The target is a PRD domain-containing protein from Anaerostipes hadrus.

Target sequence: MNQITELINTVLQIVRIHFKIDLNEESISYERFLTHLKFFAARVFDHMEYKDTMQEIYKVMVEQNENAFSGVKKIAEYIKKQYNYKLTIDEQLYLLIHIKRILDEQTK

Starting binder sequence: HPLSGEEQATLALLKKLLAQLDNYLYDIFRLRYYIGFNGKKAADPKTPDKGYHQRRYDENKAEHAETLAKHDAVFAEYKAAA

This is the structural model for those sequences.
């Protein structure tokens, strides 16, 4: 569990630093992102192989959300370097969706 | 040189479709998590009330299939309009 907690906290800090934002820890978007990160961290340490199914829509969503994707890339770099785990396309897409929602809340 | 009325309508449609796709993708990934969770619980010999987890698994799979079909239809519409 210490590795899971470290991964989650580092990812949250990457988001804070990269986008220069304060995360609203009382928001639904933050709660959902944190829940996703707990599941995501468990999969990273489990090393389970997952089949990518969303390659075409992934390309569209990356193109439409380049700023949010820049944060996904930073997270992917950290996880590859620290844990030798390559995020799948579907995992990157799910992170992108969460980060986009967090960023959208910052402009309201 | 400003966008024509037709170009503005196309952009509005694409934005609407992308918002729908975002929501379907969120639900698809959420359902995949619960399919995995309930599937593991139902398969574990030590799980209390395995019948509950089997029912949830079956329900999650059905909802996932329906949501994916809706997503794919909207994505086909997006590709045709883009």
């Amino acid at each position: 569990m210490n590795q899971i907690t470290e991964l989650i906290n580092t990812v949250l800090q990457i988001v804070r630093i990269h986008f220069k934002i304060d995360l609203n820890e009382e928001s639904i978007s933050y709660e959902r992102f944190l829940t996703h990160l707990k599941f995501f961290a468990a999969r990273v340490f489990d090393h389970m192989e997952y089949k990518d199914t969303m390659q075409e829509i992934y390309k569209v969503m990356v193109e439409q959300n380049e700023n949010a994707f820049s944060g996904v890339k930073k997270i992917a770099e950290y996880i590859k370097k620290q844990y030798n785990y390559k995020l799948t396309i579907d995992e990157q897409l799910y992170l992108l969706i969460h980060i986009k929602r967090i960023l959208d809340e910052q402009t309201k | 040189h400003p966008l024509s009325g037709e170009e503005q309508a196309t952009l509005a449609l694409l934005k609407k479709l992308l918002a729908q796709l975002d929501n379907y993708l969120y639900d698809i990934f959420r359902l995949r998590y619960y399919i995995g969770f309930n599937g593991k619980k139902a398969a574990d010999p030590k799980t209390p009330d395995k019948g509950y987890h089997q029912r949830r698994y079956d329900e999650n799979k059905a909802e996932h299939a329906e949501t994916l079909a809706k997503h794919d239809a909207v994505f086909a519409e997006y590709k045709a309009a883009a």

None of these binders has been made or tested, and all structures and effects on binding are predictions.

## Mutant 1: Y26M

Y26M replaces a tyrosine in the binder's first helix that hydrogen-bonds to the target's Arg32 and lies against its Tyr94, Ile97, His98 and Arg101. The mutant is expected to be a weaker binder, so the starting sequence remains the working design. Methionine still reaches Ile97, His98 and Arg101 but loses the other two partners, and binder Leu25 loses target Ile57. A slim, flexible side chain probably fills this site less well than a ring.

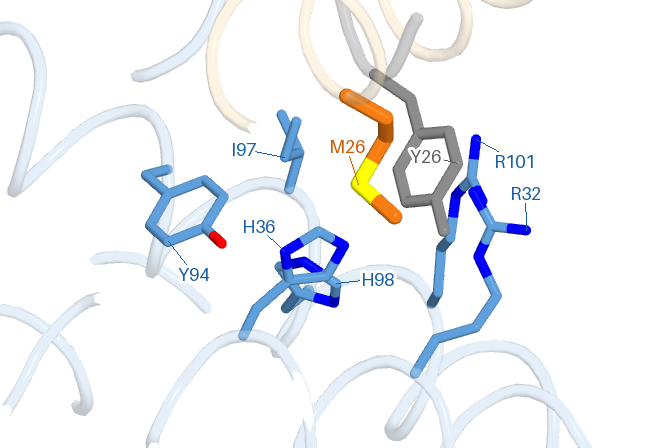
Y26M, with the old side chain in gray, the new one in orange and target residues, including Arg32, Tyr94, Ile97 and His98, in blue. Each close-up shows one of several predicted models, with close polar atoms joined by dashes; only those that persist from model to model count as bonds in the text.

## Mutant 2: N23D/Y26F

N23D/Y26F removes the hydroxyl from the same tyrosine and places a negative charge at binder Asn23, which hydrogen-bonds to target Arg101. The pair comes out behind in the prediction. Asp23 forms a salt bridge with Arg101, but Phe26 leaves the target patch around Ile97 for the target's Arg32 and His36. That shift may cost more than the salt bridge returns, although the effects of the two mutations cannot be separated.

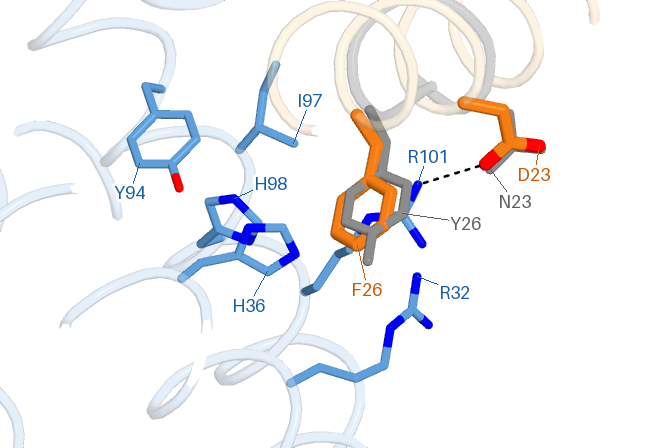
N23D/Y26F with target Arg32, His36, Tyr94, Ile97, His98 and Arg101.

## Mutant 3: F29W/K79N

F29W/K79N alters both binder helices. Phe29, in the first, sits among target Asp90, Leu93, Tyr94 and Ile97, while Lys79, in the second, forms a salt bridge with target Glu56. A much weaker binder is expected, and the mutant cannot be placed reliably on the target. Tryptophan may be too bulky for the site, and asparagine lacks the charge to pair with Glu56; either could be responsible.

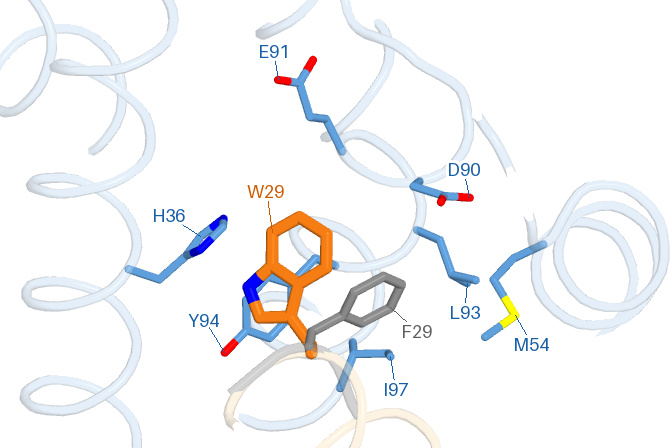
F29W laid onto the working design's pose, near target Asp90, Leu93, Tyr94 and Ile97.

## Mutant 4: R32K

The binder's own Arg32, in the first helix, hydrogen-bonds to target Thr53 and forms a salt bridge with target Asp90. R32K, which keeps the positive charge, falls far behind in the prediction. Lysine retains the salt bridge and exchanges Thr53 for contact with target Tyr50 and a hydrogen bond to the backbone of target Lys51. Binder Leu25 also loses target Met61. Arginine's broad, flat guanidinium group may fit better here, but the contacts do not explain so large a loss.

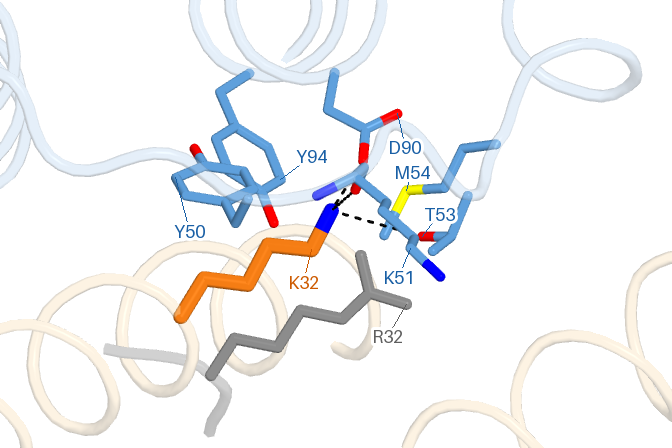
R32K among target Tyr50, Lys51, Thr53 and Asp90.

## Mutant 5: F29M/Y78F

F29M/Y78F removes the ring of binder Phe29 from beside target Leu93, Tyr94 and Ile97, and the hydroxyl from Tyr78, a second-helix residue resting on target Val60. This mutant is expected to bind far more weakly than the working design. No dependable model of the complex emerges. Losing a well-enclosed ring seems the more disruptive change, though the hydroxyl may also matter.

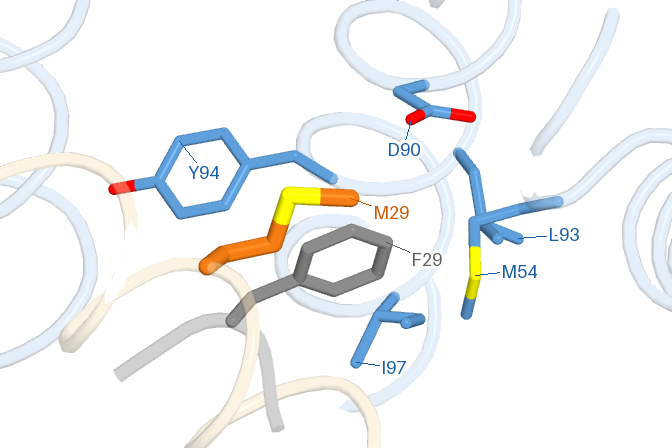
F29M beside target Met54, Asp90, Leu93, Tyr94 and Ile97.

## Mutant 6: F75E

F75E changes a phenylalanine in the binder's second helix that covers target Glu56, Ile57 and Val60. The prediction puts the mutant far behind and leaves its position on the target uncertain. Glutamate is probably doubly unsuitable, since it brings a charge onto two nonpolar side chains and sets one acid beside another.

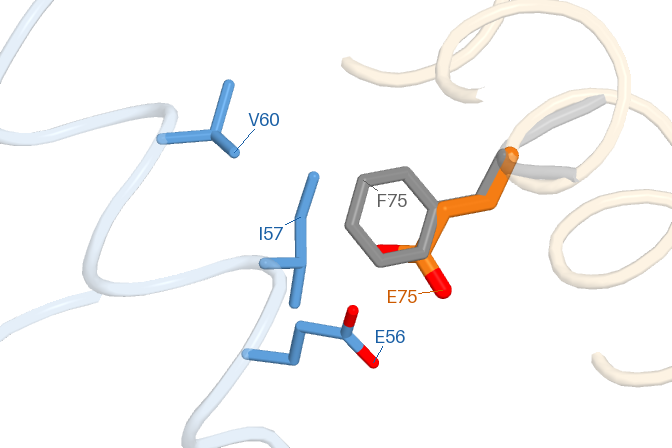
F75E laid onto the working design's pose, with target Glu56, Ile57 and Val60.

## Mutant 7: I28N

Binder Ile28, in the first helix, leans on target Met54. With I28N, the design is expected to be a much weaker binder, and it has no well-defined bound arrangement. Asparagine is similar in size to isoleucine, so polarity is the likely problem: its amide would give up water for little in return against methionine.

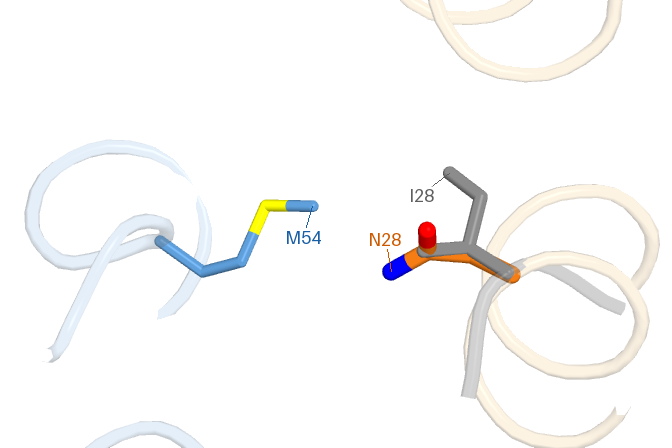
I28N superimposed on the working design's pose, next to target Met54.

## Mutant 8: L18Q

L18Q puts an amide in place of a first-helix leucine that contacts target Gln64. It comes out behind in the prediction. Gln18 only grazes target Met61, Gln64 and Lys100. Contacts appear elsewhere, including binder Arg30 with target Phe39, but binder Leu25 loses target Ile57 and Met61, and binder Asp22 loses its salt bridge to target Arg101. Leucine may help seat this part of the helix.

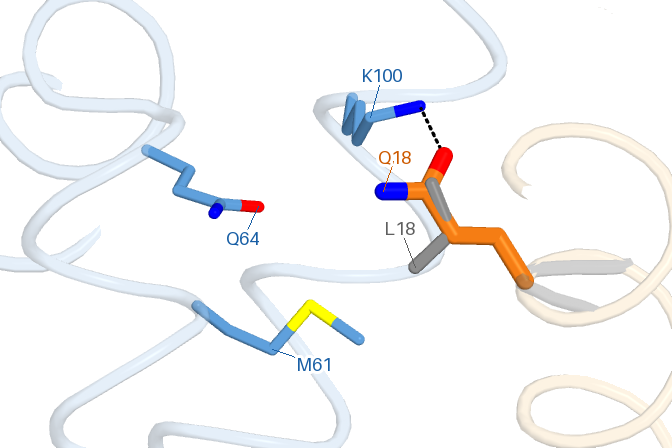
L18Q with target Met61, Gln64 and Lys100, the old binder laid onto the new pose.

## Mutant 9: D22T

D22T replaces a first-helix aspartate that forms salt bridges with target Lys100 and Arg101. The mutant is expected to be a stronger binder and becomes the working design. Thr22 makes only glancing contact with target Met61, while binder Tyr26 gains a hydrogen bond to the backbone of target Ile97. Binder Asn23 and Leu25 lose target Arg101 and Ile57, respectively.

These contacts do not readily explain the gain. One possibility is that the salt bridges barely repay the cost of stripping water from aspartate, and a neutral residue sits more easily near the target's nonpolar surface.

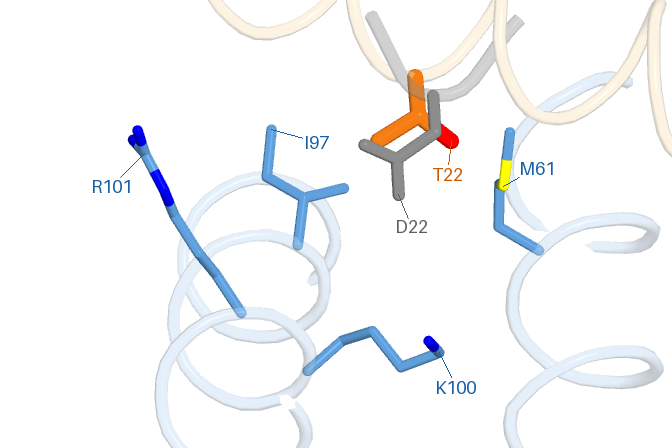
D22T near target Met61, Ile97, Lys100 and Arg101.

## Mutant 10: Y78L

Y78L, made on the design that now carries Thr22, shortens the second-helix residue lying on target Val60. In the prediction it trails by a wide margin. Leu78 hardly reaches Val60, which suggests that nonpolar character alone is insufficient here and that the length or flat face of the ring matters.

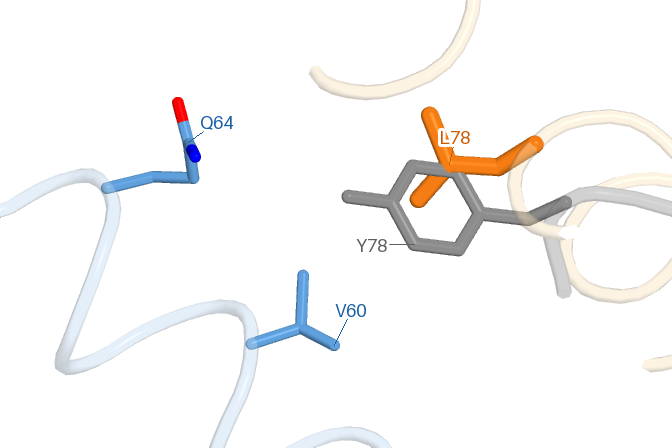
Y78L opposite target Val60 and Gln64.

## Mutant 11: F29Y/L68I

F29Y/L68I adds a hydroxyl to binder Phe29, amid target Asp90, Leu93, Tyr94 and Ile97, and reshapes Leu68, a second-helix residue that brushes target Met54. The result is expected to be a weaker binder. Tyr29 keeps the ring's contacts and adds a hydrogen bond to the backbone of Asp90, while Ile68 remains marginal. Burying the hydroxyl might cost more than that bond provides, or the beta-branched isoleucine might suit the helix less well; the contacts show no clear cause.

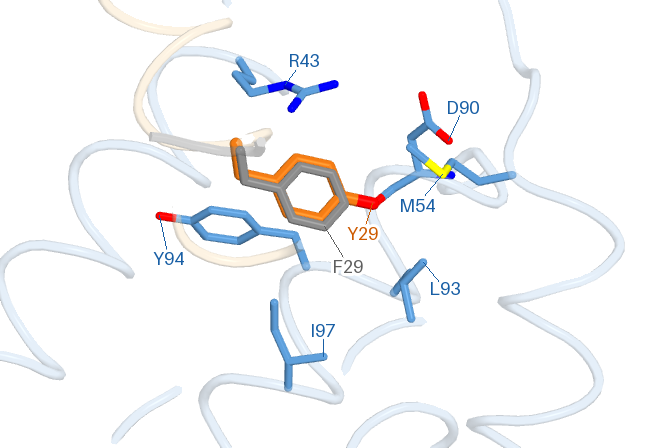
F29Y surrounded by target Asp90, Leu93, Tyr94 and Ile97.

## Mutant 12: K40S/F75D

K40S/F75D replaces binder Lys40, the first-helix salt-bridge partner of target Asp46, along with the ring that covers target Glu56, Ile57 and Val60. The mutant comes out far behind in the prediction, with no trustworthy placement on the target. Its resemblance to F75E suggests that the acid at position 75 could be enough, although removing the lysine may contribute.

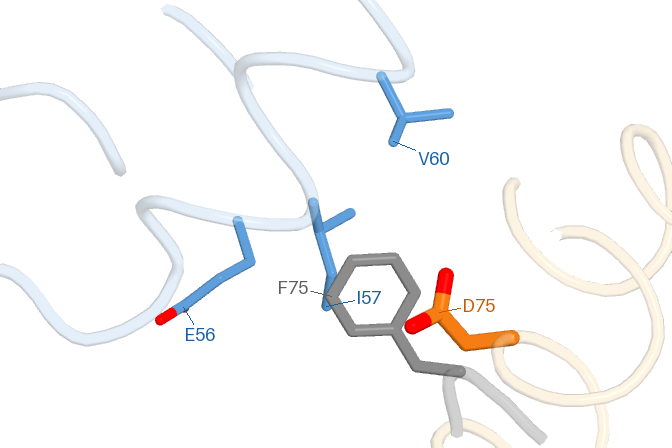
F75D facing target Glu56, Ile57 and Val60.

## Mutant 13: H71D

His71 lies one turn from Phe75 in the binder's second helix and touches target Ile57. H71D is expected to make a far weaker binder. The modelled complex is too uncertain to show new contacts, but a short, charged aspartate is probably a poor cover for isoleucine.

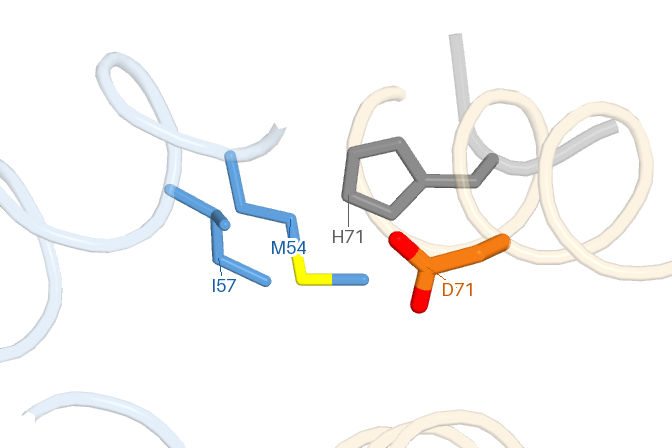
H71D alongside target Met54 and Ile57.

## Mutant 14: F75Y

F75Y adds a hydroxyl to the binder ring that spans target Glu56, Ile57 and Val60. The prediction places it behind the working design. Tyr75 holds on to Glu56 and Ile57 but loses Val60. The setback is smaller than with either acid, consistent with a site that prefers a ring and is best served by an entirely nonpolar one.

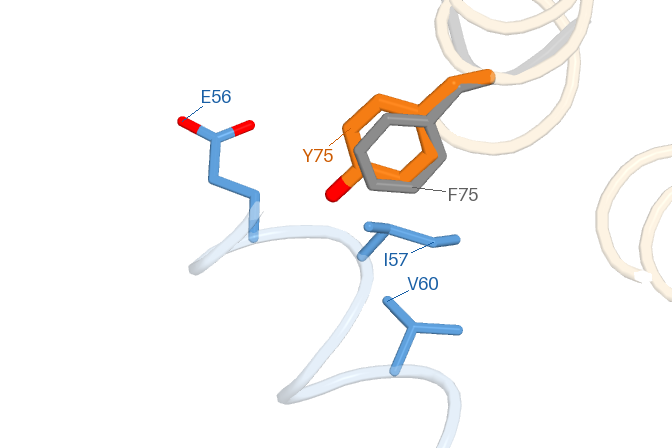
F75Y with target Glu56, Ile57 and Val60.

## Mutant 15: L21Y

L21Y enlarges a first-helix leucine that contacts target Ile57 in the working design. Much weaker binding is expected, and no reliable bound structure is found. The longer, rigid tyrosine may not fit the space beside Ile57, though this single substitution cannot distinguish crowding from an unfavorable hydroxyl.

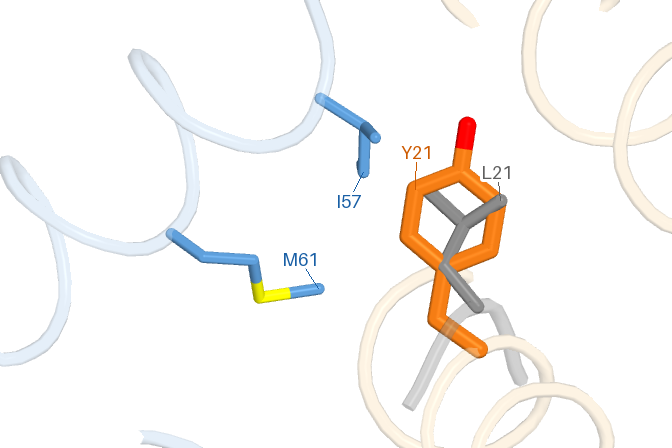
L21Y laid onto the working design's pose, near target Ile57 and Met61.

## Mutant 16: F29K

F29K introduces a positive charge where binder Phe29 meets target Asp90, Leu93, Tyr94 and Ile97. The mutant lands far behind in the prediction, and how it would dock is unclear. Lysine could in principle pair with Asp90, but the rest of the site is largely nonpolar and probably penalizes both the buried charge and the missing ring.

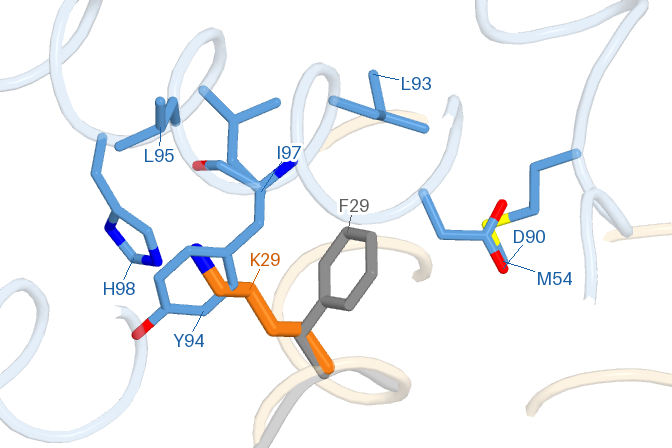
F29K superimposed on the working design's pose, among target Asp90, Leu93, Tyr94 and Ile97.

## Mutant 17: H1N/H71Y

H1N/H71Y changes the binder's first residue, which has no lasting contact with the target, and the histidine that touches target Ile57. The pair comes out about level in the prediction and is not carried forward. Asn1 remains disengaged. Tyr71 reaches target Met54 as well as Ile57, while binder Leu25 loses target Met61, perhaps offsetting the gain. Together with H71D, this suggests that position 71 accepts another ring much more readily than a small acid.

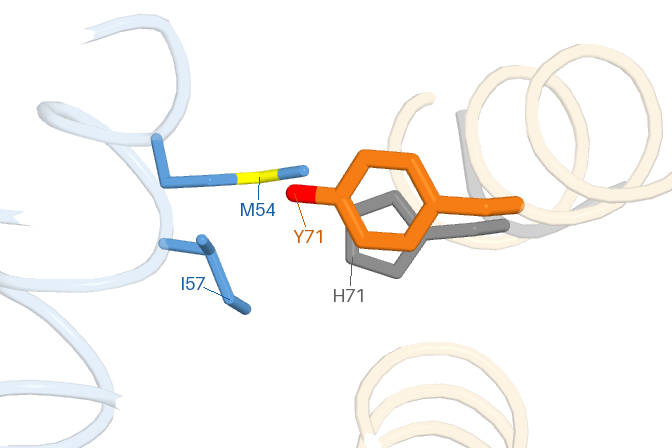
H71Y next to target Met54 and Ile57.

## Mutant 18: Y26F/Y33D

Y26F/Y33D replaces two tyrosines in the binder's first helix. Tyr26 lies against target Ile97, His98 and Arg101 and hydrogen-bonds to the Ile97 backbone, while Tyr33 rests on target Phe39. The mutant comes out ahead in the prediction, and both mutations join D22T in the working design.

Phe26 gives up the hydrogen bond but stays on the same patch, unlike in N23D/Y26F. Asp33 still touches Phe39 and adds a salt bridge to target Arg43 and a hydrogen bond to target Tyr94. Nearby, binder Arg32 gains a hydrogen bond to the backbone of target Lys51 and binder Tyr34 meets Phe39, although binder Leu25 loses Ile97. The polar contacts of Asp33 are a plausible source of the gain, but neither mutation is examined alone.

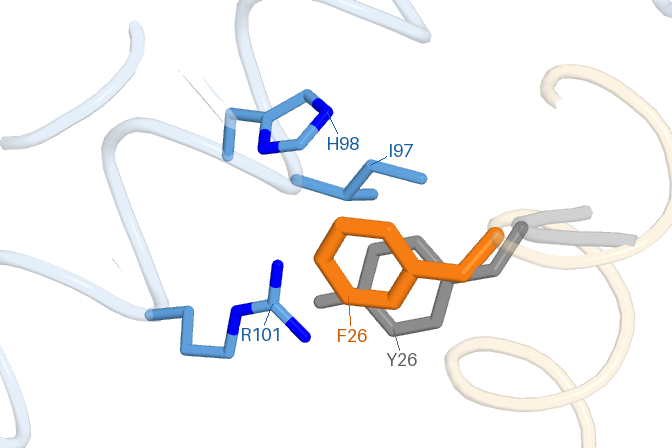
Y26F beside target Ile97, His98 and Arg101.

## Mutant 19: D33S/L68F

D33S/L68F replaces the binder aspartate that engages target Phe39, Arg43 and Tyr94, and enlarges binder Leu68 at the edge of target Met54. It is expected to be a weaker binder and is not retained. Phe68 makes fuller contact with Met54, but Ser33 forms neither the salt bridge nor the hydrogen bond. Binder Arg32 also loses its hydrogen bonds to target Tyr50 and Lys51, and binder Tyr34 leaves Phe39. This supports a role for Asp33 in organizing the region, though Phe68 could share in the outcome.

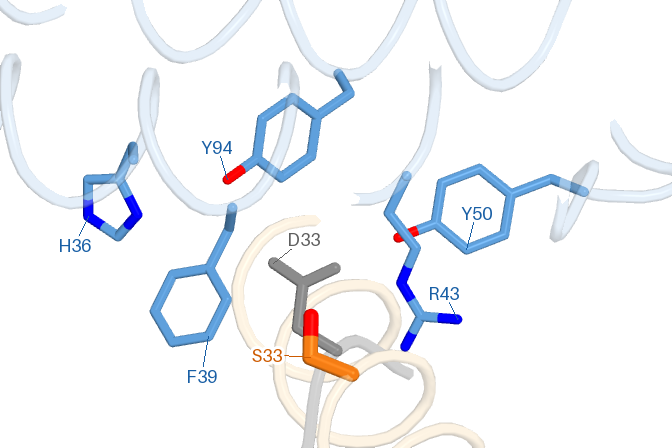
D33S with target His36, Phe39, Arg43, Tyr50 and Tyr94.

## The resulting design and what the predictions favor

The best design overall is mutant 18, which carries D22T/Y26F/Y33D. It is expected to be a much stronger binder than the starting sequence, and its interface is modelled with confidence.

Final binder sequence: HPLSGEEQATLALLKKLLAQLTNYLFDIFRLRDYIGFNGKKAADPKTPDKGYHQRRYDENKAEHAETLAKHDAVFAEYKAAA

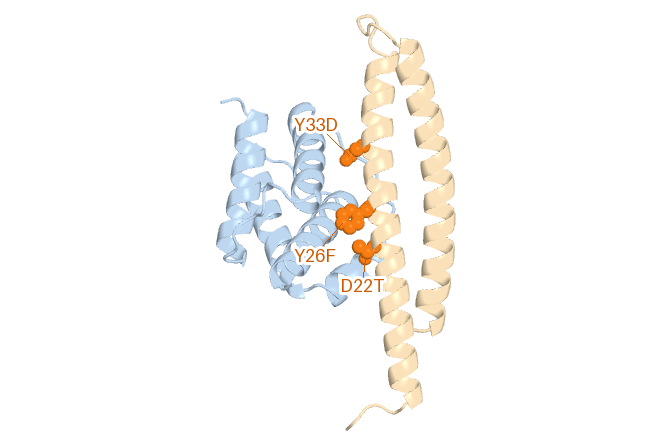
The whole final complex, with the target in pale blue, the binder in pale orange and the side chains that differ from the start as orange spheres.

The predictions favor a nonpolar core along the binder's first helix. Leu25 and Ile28 cover target Met54, with Leu25 extending to target Ile57, Met61 and Leu93, and leucines are preferred to the alternatives tried at binder positions 18 and 21. Phe29 fills the site formed by target Asp90, Leu93, Tyr94 and Ile97. Every mutant that replaces it falls behind, although only F29K does so in isolation. An aromatic ring at binder position 26 suits target Ile97, His98 and Arg101.

On the second helix, the predictions favor rings over target Ile57 and Val60: histidine or tyrosine at 71, phenylalanine at 75 and tyrosine at 78.

Around this core, the preferred binder residues are arginine at 32, facing target Asp90 and the loop at Tyr50 and Lys51, and probably aspartate at 33, facing target Arg43 and Tyr94. Binder Lys40 and Lys79 pair with target Asp46 and Glu56, but their individual value is unresolved. At position 22, neutral threonine, which rests on target Ile97 in the final model, is favored over a salt-bridging aspartate.

The changes to avoid, according to the predictions, are charged or polar side chains at the nonpolar contacts, larger residues at 21 and probably 29, a shorter one at 78, and lysine in place of binder Arg32. An added hydrogen bond or salt bridge does not by itself make a design better; it appears to help when the surrounding nonpolar fit is largely preserved.